# Mutating an antibody Fv against a TnpV protein

The target was a TnpV protein from Micromonosporaceae.

Target sequence: MNQYGSQAKRYWQKNLPRQYGQIEDPVAFFGEMGEAMAEQIDELSRQIAGPDQPGEGYLGKLGRLQMARVEAETEVMRELLPQPEDAQQVEGDPAA

Starting Fv: VH: QVQLVQSGAEVKKPGASVKLSCKASGFIFGLKRMSWVRQAPGQGLEWMGEIRFRFGITNYAQKFQGRVTITADTSTSTAYMELSSLRSEDTAVYYCARAVLEVFLPKRFKLVYPFDSWGQGTLVTVSS VL: DIQMTQSPSSLSASVGDKVTITCHASQGSRYYFAWYQQKPGKAPKPLIYAPSTPQSGVPSRFSGGGSGADYTLTISSLQPEDFATYYCQQYYKFSYTFGQGTKVEIK

A model of the two together, with the target as the first chain:
Amino acid sequence: MNQYGSQAKRYWQKNLPRQYGQIEDPVAFFGEMGEAMAEQIDELSRQIAGPDQPGEGYLGKLGRLQMARVEAETEVMRELLPQPEDAQQVEGDPAA
Amino acid sequence: QVQLVQSGAEVKKPGASVKLSCKASGFIFGLKRMSWVRQAPGQGLEWMGEIRFRFGITNYAQKFQGRVTITADTSTSTAYMELSSLRSEDTAVYYCARAVLEVFLPKRFKLVYPFDSWGQGTLVTVSS
Amino acid sequence: DIQMTQSPSSLSASVGDKVTITCHASQGSRYYFAWYQQKPGKAPKPLIYAPSTPQSGVPSRFSGGGSGADYTLTISSLQPEDFATYYCQQYYKFSYTFGQGTKVEIK
């Protein structure tokens, strides 16, 4: 299980315990999720980073690639980890 | 409720370009992916490309690489698709569609990206 | 590059018949298939997320099945409103692919 699968597993255990409890084989499930996340992060970070820039030095390029990876990780995590806000606390019962 | 409303029908000559719009309402526009799918008369559905609104990053089907440009304006919740160097075989209805990620339990990890909402379609006719 | 092959390409059936449509991907993936119904002049409508999760409001006569690279859509008792073209779709390697479609016609 890669680092992304481990992070996803911890997120589900903490934030989605009922859904986590329904998973038949958590090791296989989050192992596969971690591989999907790594694949999407690699591709998205490459797209965010873009082509080499004219006059960019080694440290400048390294910084740009590192920023792109952090942004890709944030976006893929946000997309693939279920968010409760859309289902959270729907005010369906007006007191009046 | 989610709504995708597309621009009107267009008639173009070969070699021209067309730019279609798709205005979205009823969801957080910047957090979703939008695709363009076309359908020639009597033919099947053909995916053209997508845009991730947060970064403006696009992925295009190989067939359309170099001819298609997909853009978005998050301030107006509008996606655009431009197709250049039009030919008669580009005559089709063009749809925008919103992709939403779904994760399935309880067996193996599997994802699906269904197009849960579609625009009404825009007919583009390319004729001499 | 993935290819999606539906079978059959078309079929004729009567009201009340059971019909089964299959979809095969040239390469299996961690992504499930989605199924759509399309009537002439209309945008496609989502039906079922494979293996068997129906979209809200989809009649119970529609069911999905399958795994790996092979998926099915079944209509247990065909109704007049079910005469349409059906498409499968998969996301793979950052792109989407549709099957060529299956036209279900009245006999």

All structures and binding outcomes here are in silico predictions, not measurements. Numbering is sequential along each chain. Binder residues are marked HC (heavy chain) or LC (light chain), and unmarked residues belong to the target.

The starting design, the first baseline, sat against a largely helical, acidic surface. HC R33 and HC R52 formed salt bridges with E79, and HC R54 with E75, while HC F55 and HC I57 rested on I48. CDR-H3 covered W12, F29, M33 and L80. LC R30 paired with E35 and E39, and LC F94 lay over Q40 and E43.

## 1. HC P106G

With HC P106G, the binder was predicted to bind more tightly, and this became the baseline. The proline had made a backbone hydrogen bond with E24, whereas glycine only grazed I23, E24 and F29. The pose shifted, and HC L105 left I23 and F29. These losses do not explain the gain, though glycine's flexibility may have let CDR-H3 settle more comfortably.

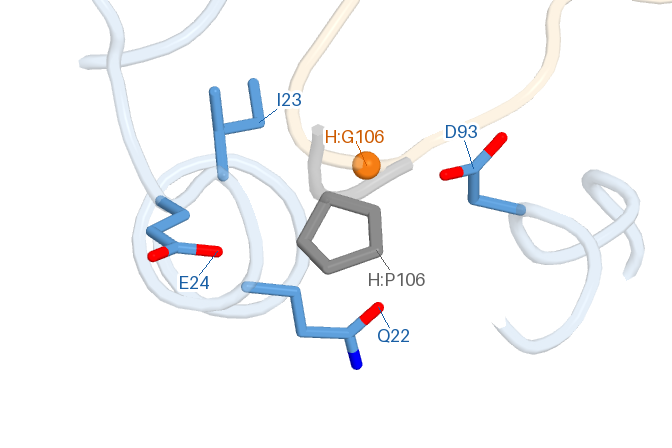
HC P106G near Q22, I23 and E24, with the old side chain gray, the new one orange and target residues blue. Only one of the repeated predictions is pictured each time, with dashes for its possible hydrogen bonds; the description keeps to bonds found in a majority of the models.

## 2. HC I57R + HC L105Y

The binder was changed by HC I57R + HC L105Y. Modelled binding suffered, so the baseline stayed. The arginine gave up isoleucine's packing on Q47, kept I48 and reached L44, E71 and E75, forming salt bridges with the glutamates. The tyrosine held W12 and Q19 but lost Q22. In the shifted pose, new charge pairs apparently did not cover the cost of the two changes.

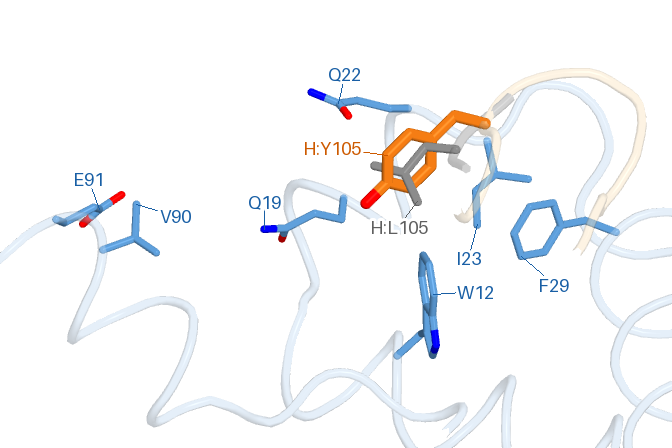
HC L105Y beside W12, Q19 and Q22.

## 3. HC R52Y + LC R30K

HC R52Y + LC R30K weakened predicted binding and was dropped. HC R52 had bridged E75 and E79. Tyrosine kept the L44 packing but offered only a neutral hydrogen bond to E75. LC R30 had held A36 and E39, yet lysine, despite its matching charge, found no lasting contact. Either lost charge pairing could have mattered.

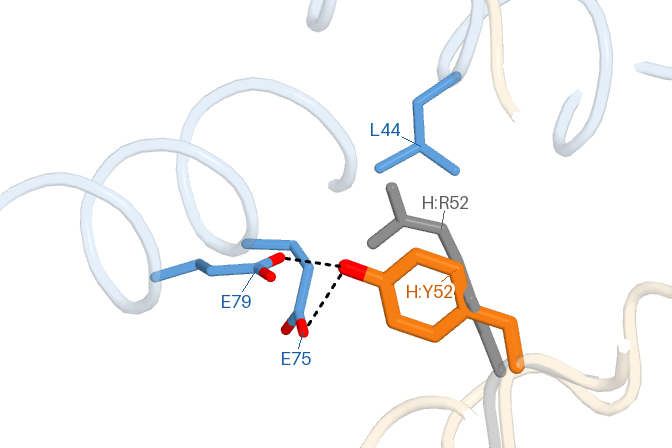
HC R52Y among L44, E75 and E79.

## 4. HC G106F + HC F109Y + LC F94L

With HC G106F + HC F109Y + LC F94L, predicted binding was far weaker, and the baseline was retained. The variant could not be placed reliably, so its contacts were unknown. Previously, HC G106 had skimmed the E24 loop, HC F109 had covered F29, E32, M33 and A36, and LC F94 had lain on Q40 and E43. No single mutation could be blamed.

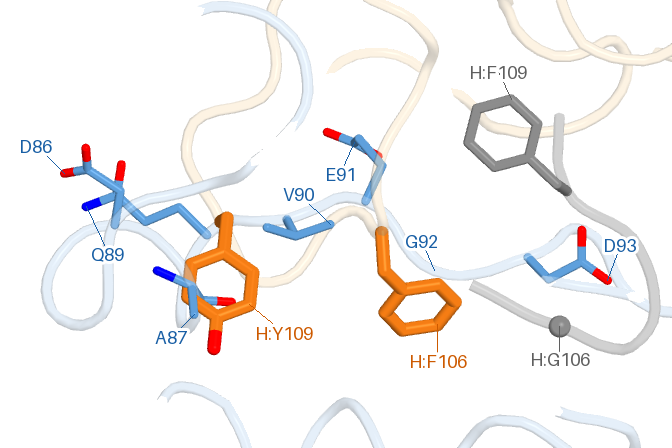
HC F109Y and HC G106F, with the variant laid onto the earlier pose and target residues including D86, V90 and E91.

## 5. HC F109L + LC Y31Q

HC F109L + LC Y31Q led to impaired binding in the model and was set aside. In CDR-H3, leucine kept F29, E32 and M33 but no longer reached A36. In CDR-L1, glutamine lost the tyrosine's hydrogen bond to Q40. Both replacements were smaller than the rings they displaced and may have lacked the reach.

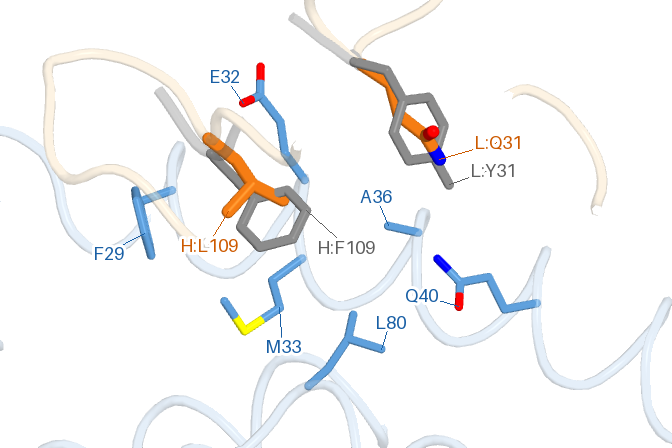
HC F109L and LC Y31Q with F29, M33, A36 and Q40.

## 6. HC L31Y + HC F55R + HC V103E

HC L31Y + HC F55R + HC V103E lowered predicted affinity, leaving the baseline in place. The binder adopted a different pose. HC Y31 packed on R78 without the earlier backbone hydrogen bond, and HC R55 formed salt bridges with E71 and E75, where phenylalanine had packed. HC E103 lost valine's contact with W12, plausibly because a carboxylate suited that nonpolar ring poorly.

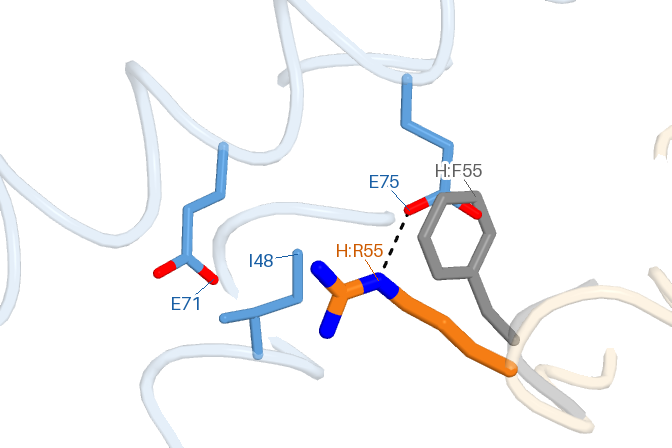
HC F55R near I48, E71 and E75, with the old binder laid onto the new pose.

## 7. HC L31N + HC F53P + HC K107P

With HC L31N + HC F53P + HC K107P, the modelled binder held the target more tightly, and all three mutations were carried forward. HC N31 preserved leucine's packing and backbone hydrogen bond with R78. HC position 53 had no stable contact before or after, and HC P107 only brushed E24, where lysine had packed. As the pose shifted, HC R33 and LC Y91 gained hydrogen bonds to Q40. The benefit may have been indirect, perhaps from prolines shaping the loops.

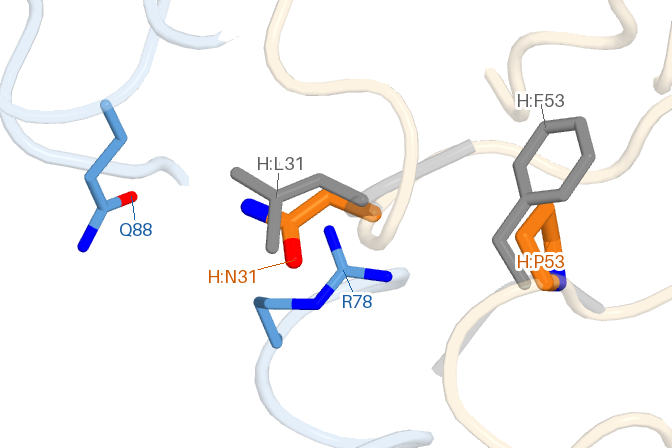
HC L31N and HC F53P with R78 and Q88.

## 8. HC N59L

The next mutation was HC N59L. Computed binding was impaired, and the asparagine was kept. Its hydrogen bond to Q47 became simple packing, and LC Y91 lost its bond to Q40. Leucine is similar in size but cannot hydrogen-bond through its side chain, suggesting that this site preferred a polar group.

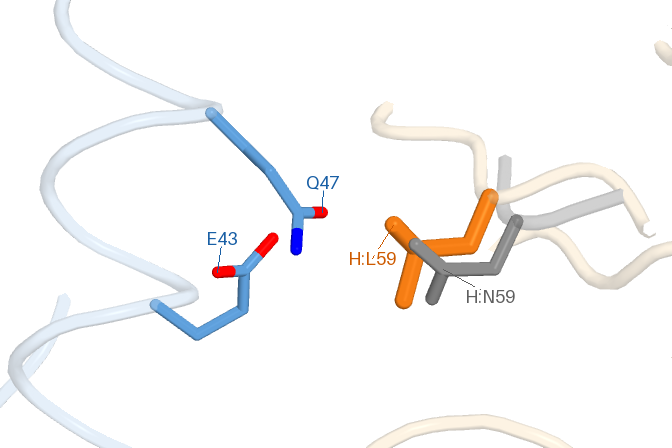
HC N59L beside E43 and Q47.

## 9. HC I28L

HC I28L left predicted binding about as it was and was not adopted. The pose moved, but neither isomer at this CDR-H1 position held on to the target, which probably explained the indifference.

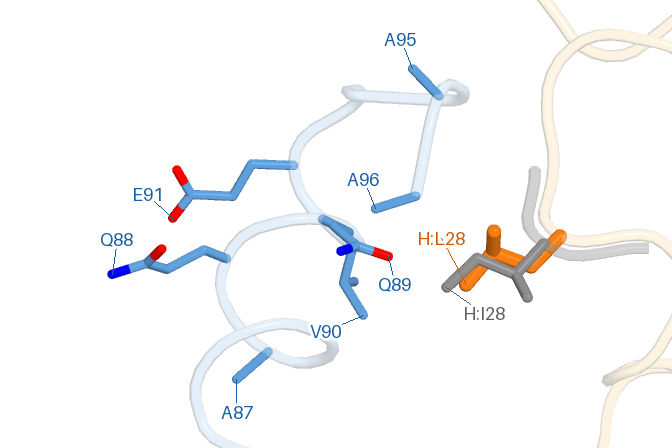
HC I28L with target residues including Q88, V90 and E91.

## 10. HC R52T + HC F104S + HC R108Y

With HC R52T + HC F104S + HC R108Y, the binder was expected to bind much less tightly, so the baseline stood. The short threonine lost arginine's contacts with L44, E75 and E79. HC position 104 remained marginal, and HC Y108 gave up the E32 salt bridge. Hydrogen bonds from HC R33 to Q40 and from HC F109 to E32 also vanished. Removing positive charge from this acidic interface was a likely contributor.

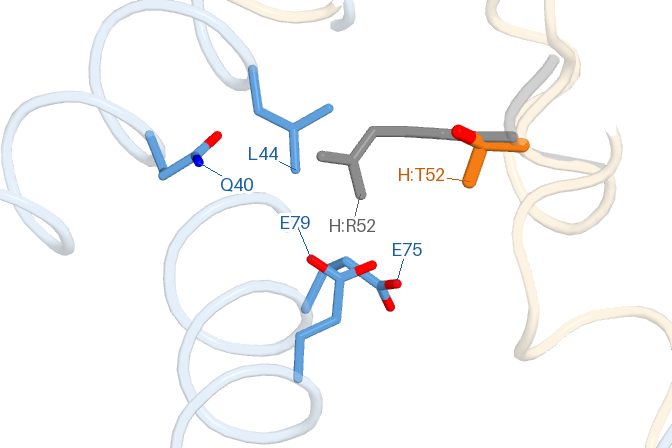
HC R52T with Q40, L44, E75 and E79.

## 11. HC N31Q + HC F55R

The binder received HC N31Q + HC F55R. Predicted binding declined, and neither was kept. The longer glutamine lost R78. HC R55 exchanged I48 packing for a salt bridge with E71, while HC R52 lost E75, HC I57 lost Q47 and HC R33 lost Q40. Another arginine in CDR-H2 may have disturbed its neighbours more than it helped.

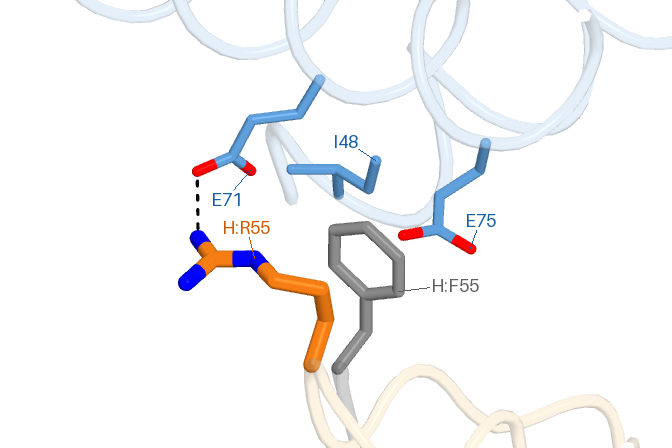
HC F55R beside I48, E71 and E75.

## 12. HC F27L + LC R30Q

HC F27L + LC R30Q weakened modelled binding and was discarded. HC L27 picked up packing on E91, where phenylalanine had made no regular contact. Neutral LC Q30 lost the E39 salt bridge and only grazed E32 and A36. As in variant 3, replacing this arginine accompanied a decline, though again alongside another mutation.

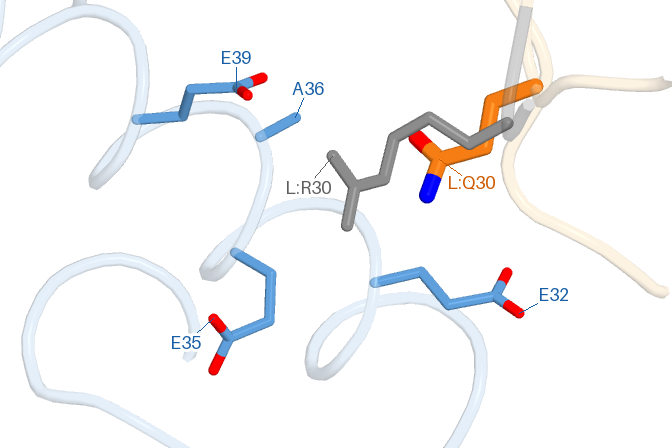
LC R30Q with E32, E35, A36 and E39.

## 13. HC L101P + HC R108K

With HC L101P + HC R108K, predicted binding was tighter, and this became the baseline. Proline preserved leucine's packing on E79 and L80. Lysine lost the E32 salt bridge, so that bridge was evidently dispensable. In the shifted pose, HC P107 gained packing and a backbone hydrogen bond with E24, and LC R30 packed on E35. HC N31 and HC F109 lost their backbone bonds, and the latter left A36. A better-seated CDR-H3 may have outweighed these losses.

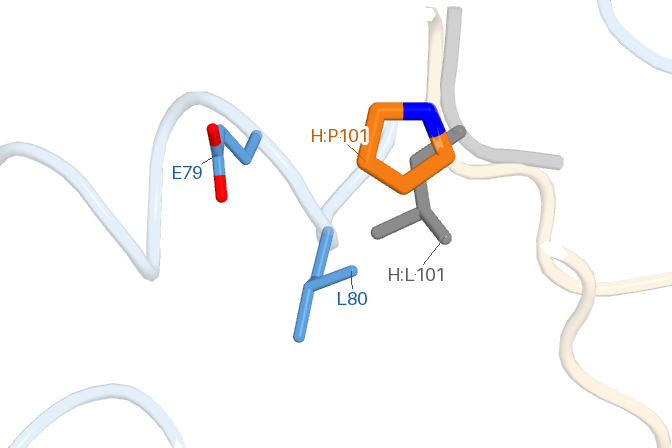
HC L101P against E79 and L80.

## 14. HC Y113G + LC F94E

HC Y113G + LC F94E brought a large impairment in computed binding and was rejected. Glycine removed a ring that had only skimmed Q40 and L80 but may have supported CDR-H3. Glutamate replaced broad packing on E39, Q40 and E43 with a probably repulsive approach to E43. HC L105 also lost W12, and HC P107 lost E24.

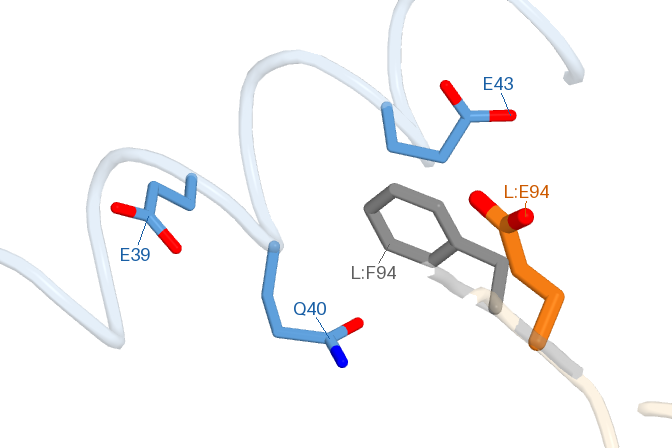
LC F94E facing E39, Q40 and E43.

## 15. HC N59S + HC V103Y + LC Y91F

HC N59S + HC V103Y + LC Y91F sharply weakened predicted binding, so the baseline remained. Serine, though polar, seemed too short to keep the Q47 hydrogen bond, and LC F91 lacked the hydroxyl that had bonded to Q40. HC Y103 kept W12 and added P82, but HC P107 came away from E24. The extra packing apparently could not offset the lost polar contacts.

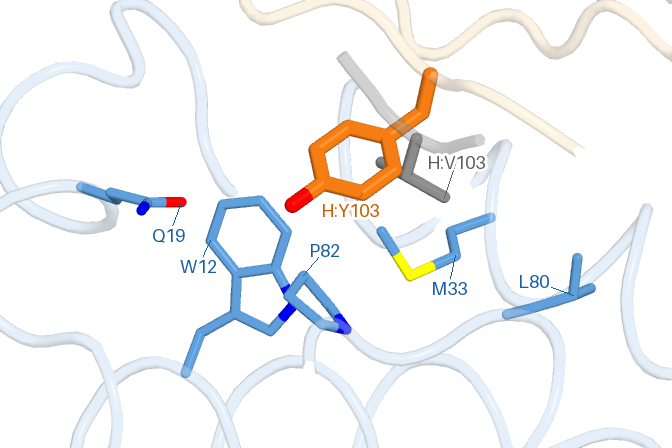
HC V103Y near W12, L80 and P82.

## 16. HC F55L + HC N59R

With HC F55L + HC N59R, the binder was predicted to bind about as tightly, and the baseline was unchanged. Leucine kept I48 and E75 and added L44. Arginine traded the Q47 hydrogen bond for a salt bridge with E43, close to the like-charged R46. The HC T58 backbone picked up Q47, while HC R52 lost its E75 salt bridge. Gains and losses seemed to cancel.

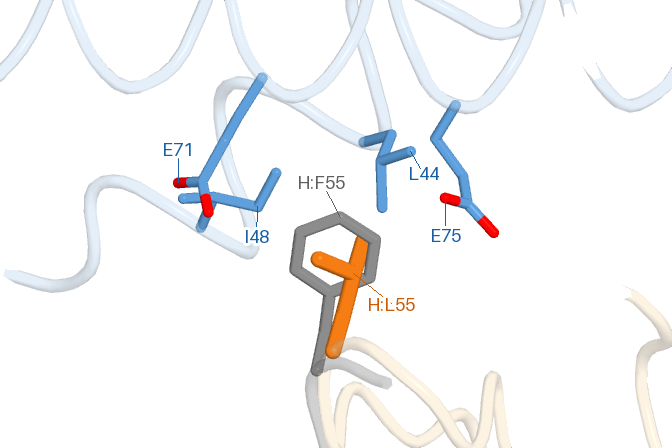
HC F55L among L44, I48, E71 and E75.

## The resulting design

Variant 13 was the best overall, with a confidently modelled interface and far stronger predicted binding than the start. It carried HC L31N + HC F53P + HC L101P + HC P106G + HC K107P + HC R108K.

Final Fv: VH: QVQLVQSGAEVKKPGASVKLSCKASGFIFGNKRMSWVRQAPGQGLEWMGEIRPRFGITNYAQKFQGRVTITADTSTSTAYMELSSLRSEDTAVYYCARAVPEVFLGPKFKLVYPFDSWGQGTLVTVSS VL: DIQMTQSPSSLSASVGDKVTITCHASQGSRYYFAWYQQKPGKAPKPLIYAPSTPQSGVPSRFSGGGSGADYTLTISSLQPEDFATYYCQQYYKFSYTFGQGTKVEIK

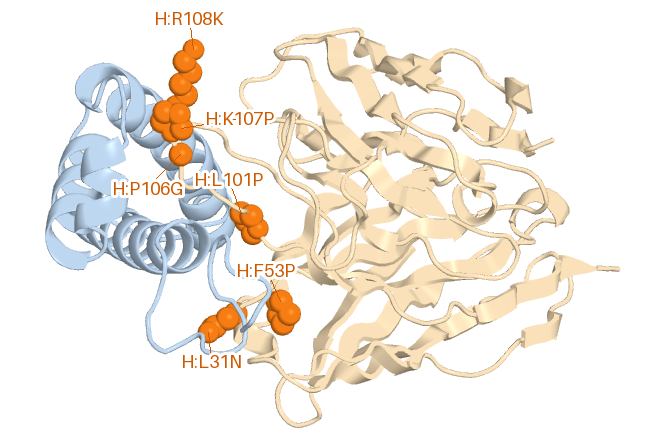
The whole final complex, with the target pale blue, the binder pale orange and side chains that differ from the start as orange spheres.

## What the predictions favored

The predictions favored arginines at HC 33, 52 and 54 against E75 and E79, and at LC 30 against E32 and E39. Nonpolar side chains suited HC 55 and 57 on I48, HC 101 and 111 on L80, and HC 103 and 105 on W12. Phenylalanines at HC 109 and LC 94 covered the F29/M33 patch and the E39/Q40/E43 face. Tyrosines at LC 31 and 91 supplied hydrogen bonds to Q40, and HC 59 favored a polar side chain long enough to reach Q47 or E43. The gains came with glycine and proline mutations in the HC loops, suggesting that backbone shape mattered, though only HC P106G was tested alone.

The predictions argued against replacing HC R52 or LC R30, adding arginine at HC 55 or 57, placing glutamate at HC 103 or LC 94, and removing the hydrogen bonds to Q40. Most of these warnings came from combined mutations, so they remained inferences. Even on this acidic target, extra salt bridges did not by themselves improve predicted binding.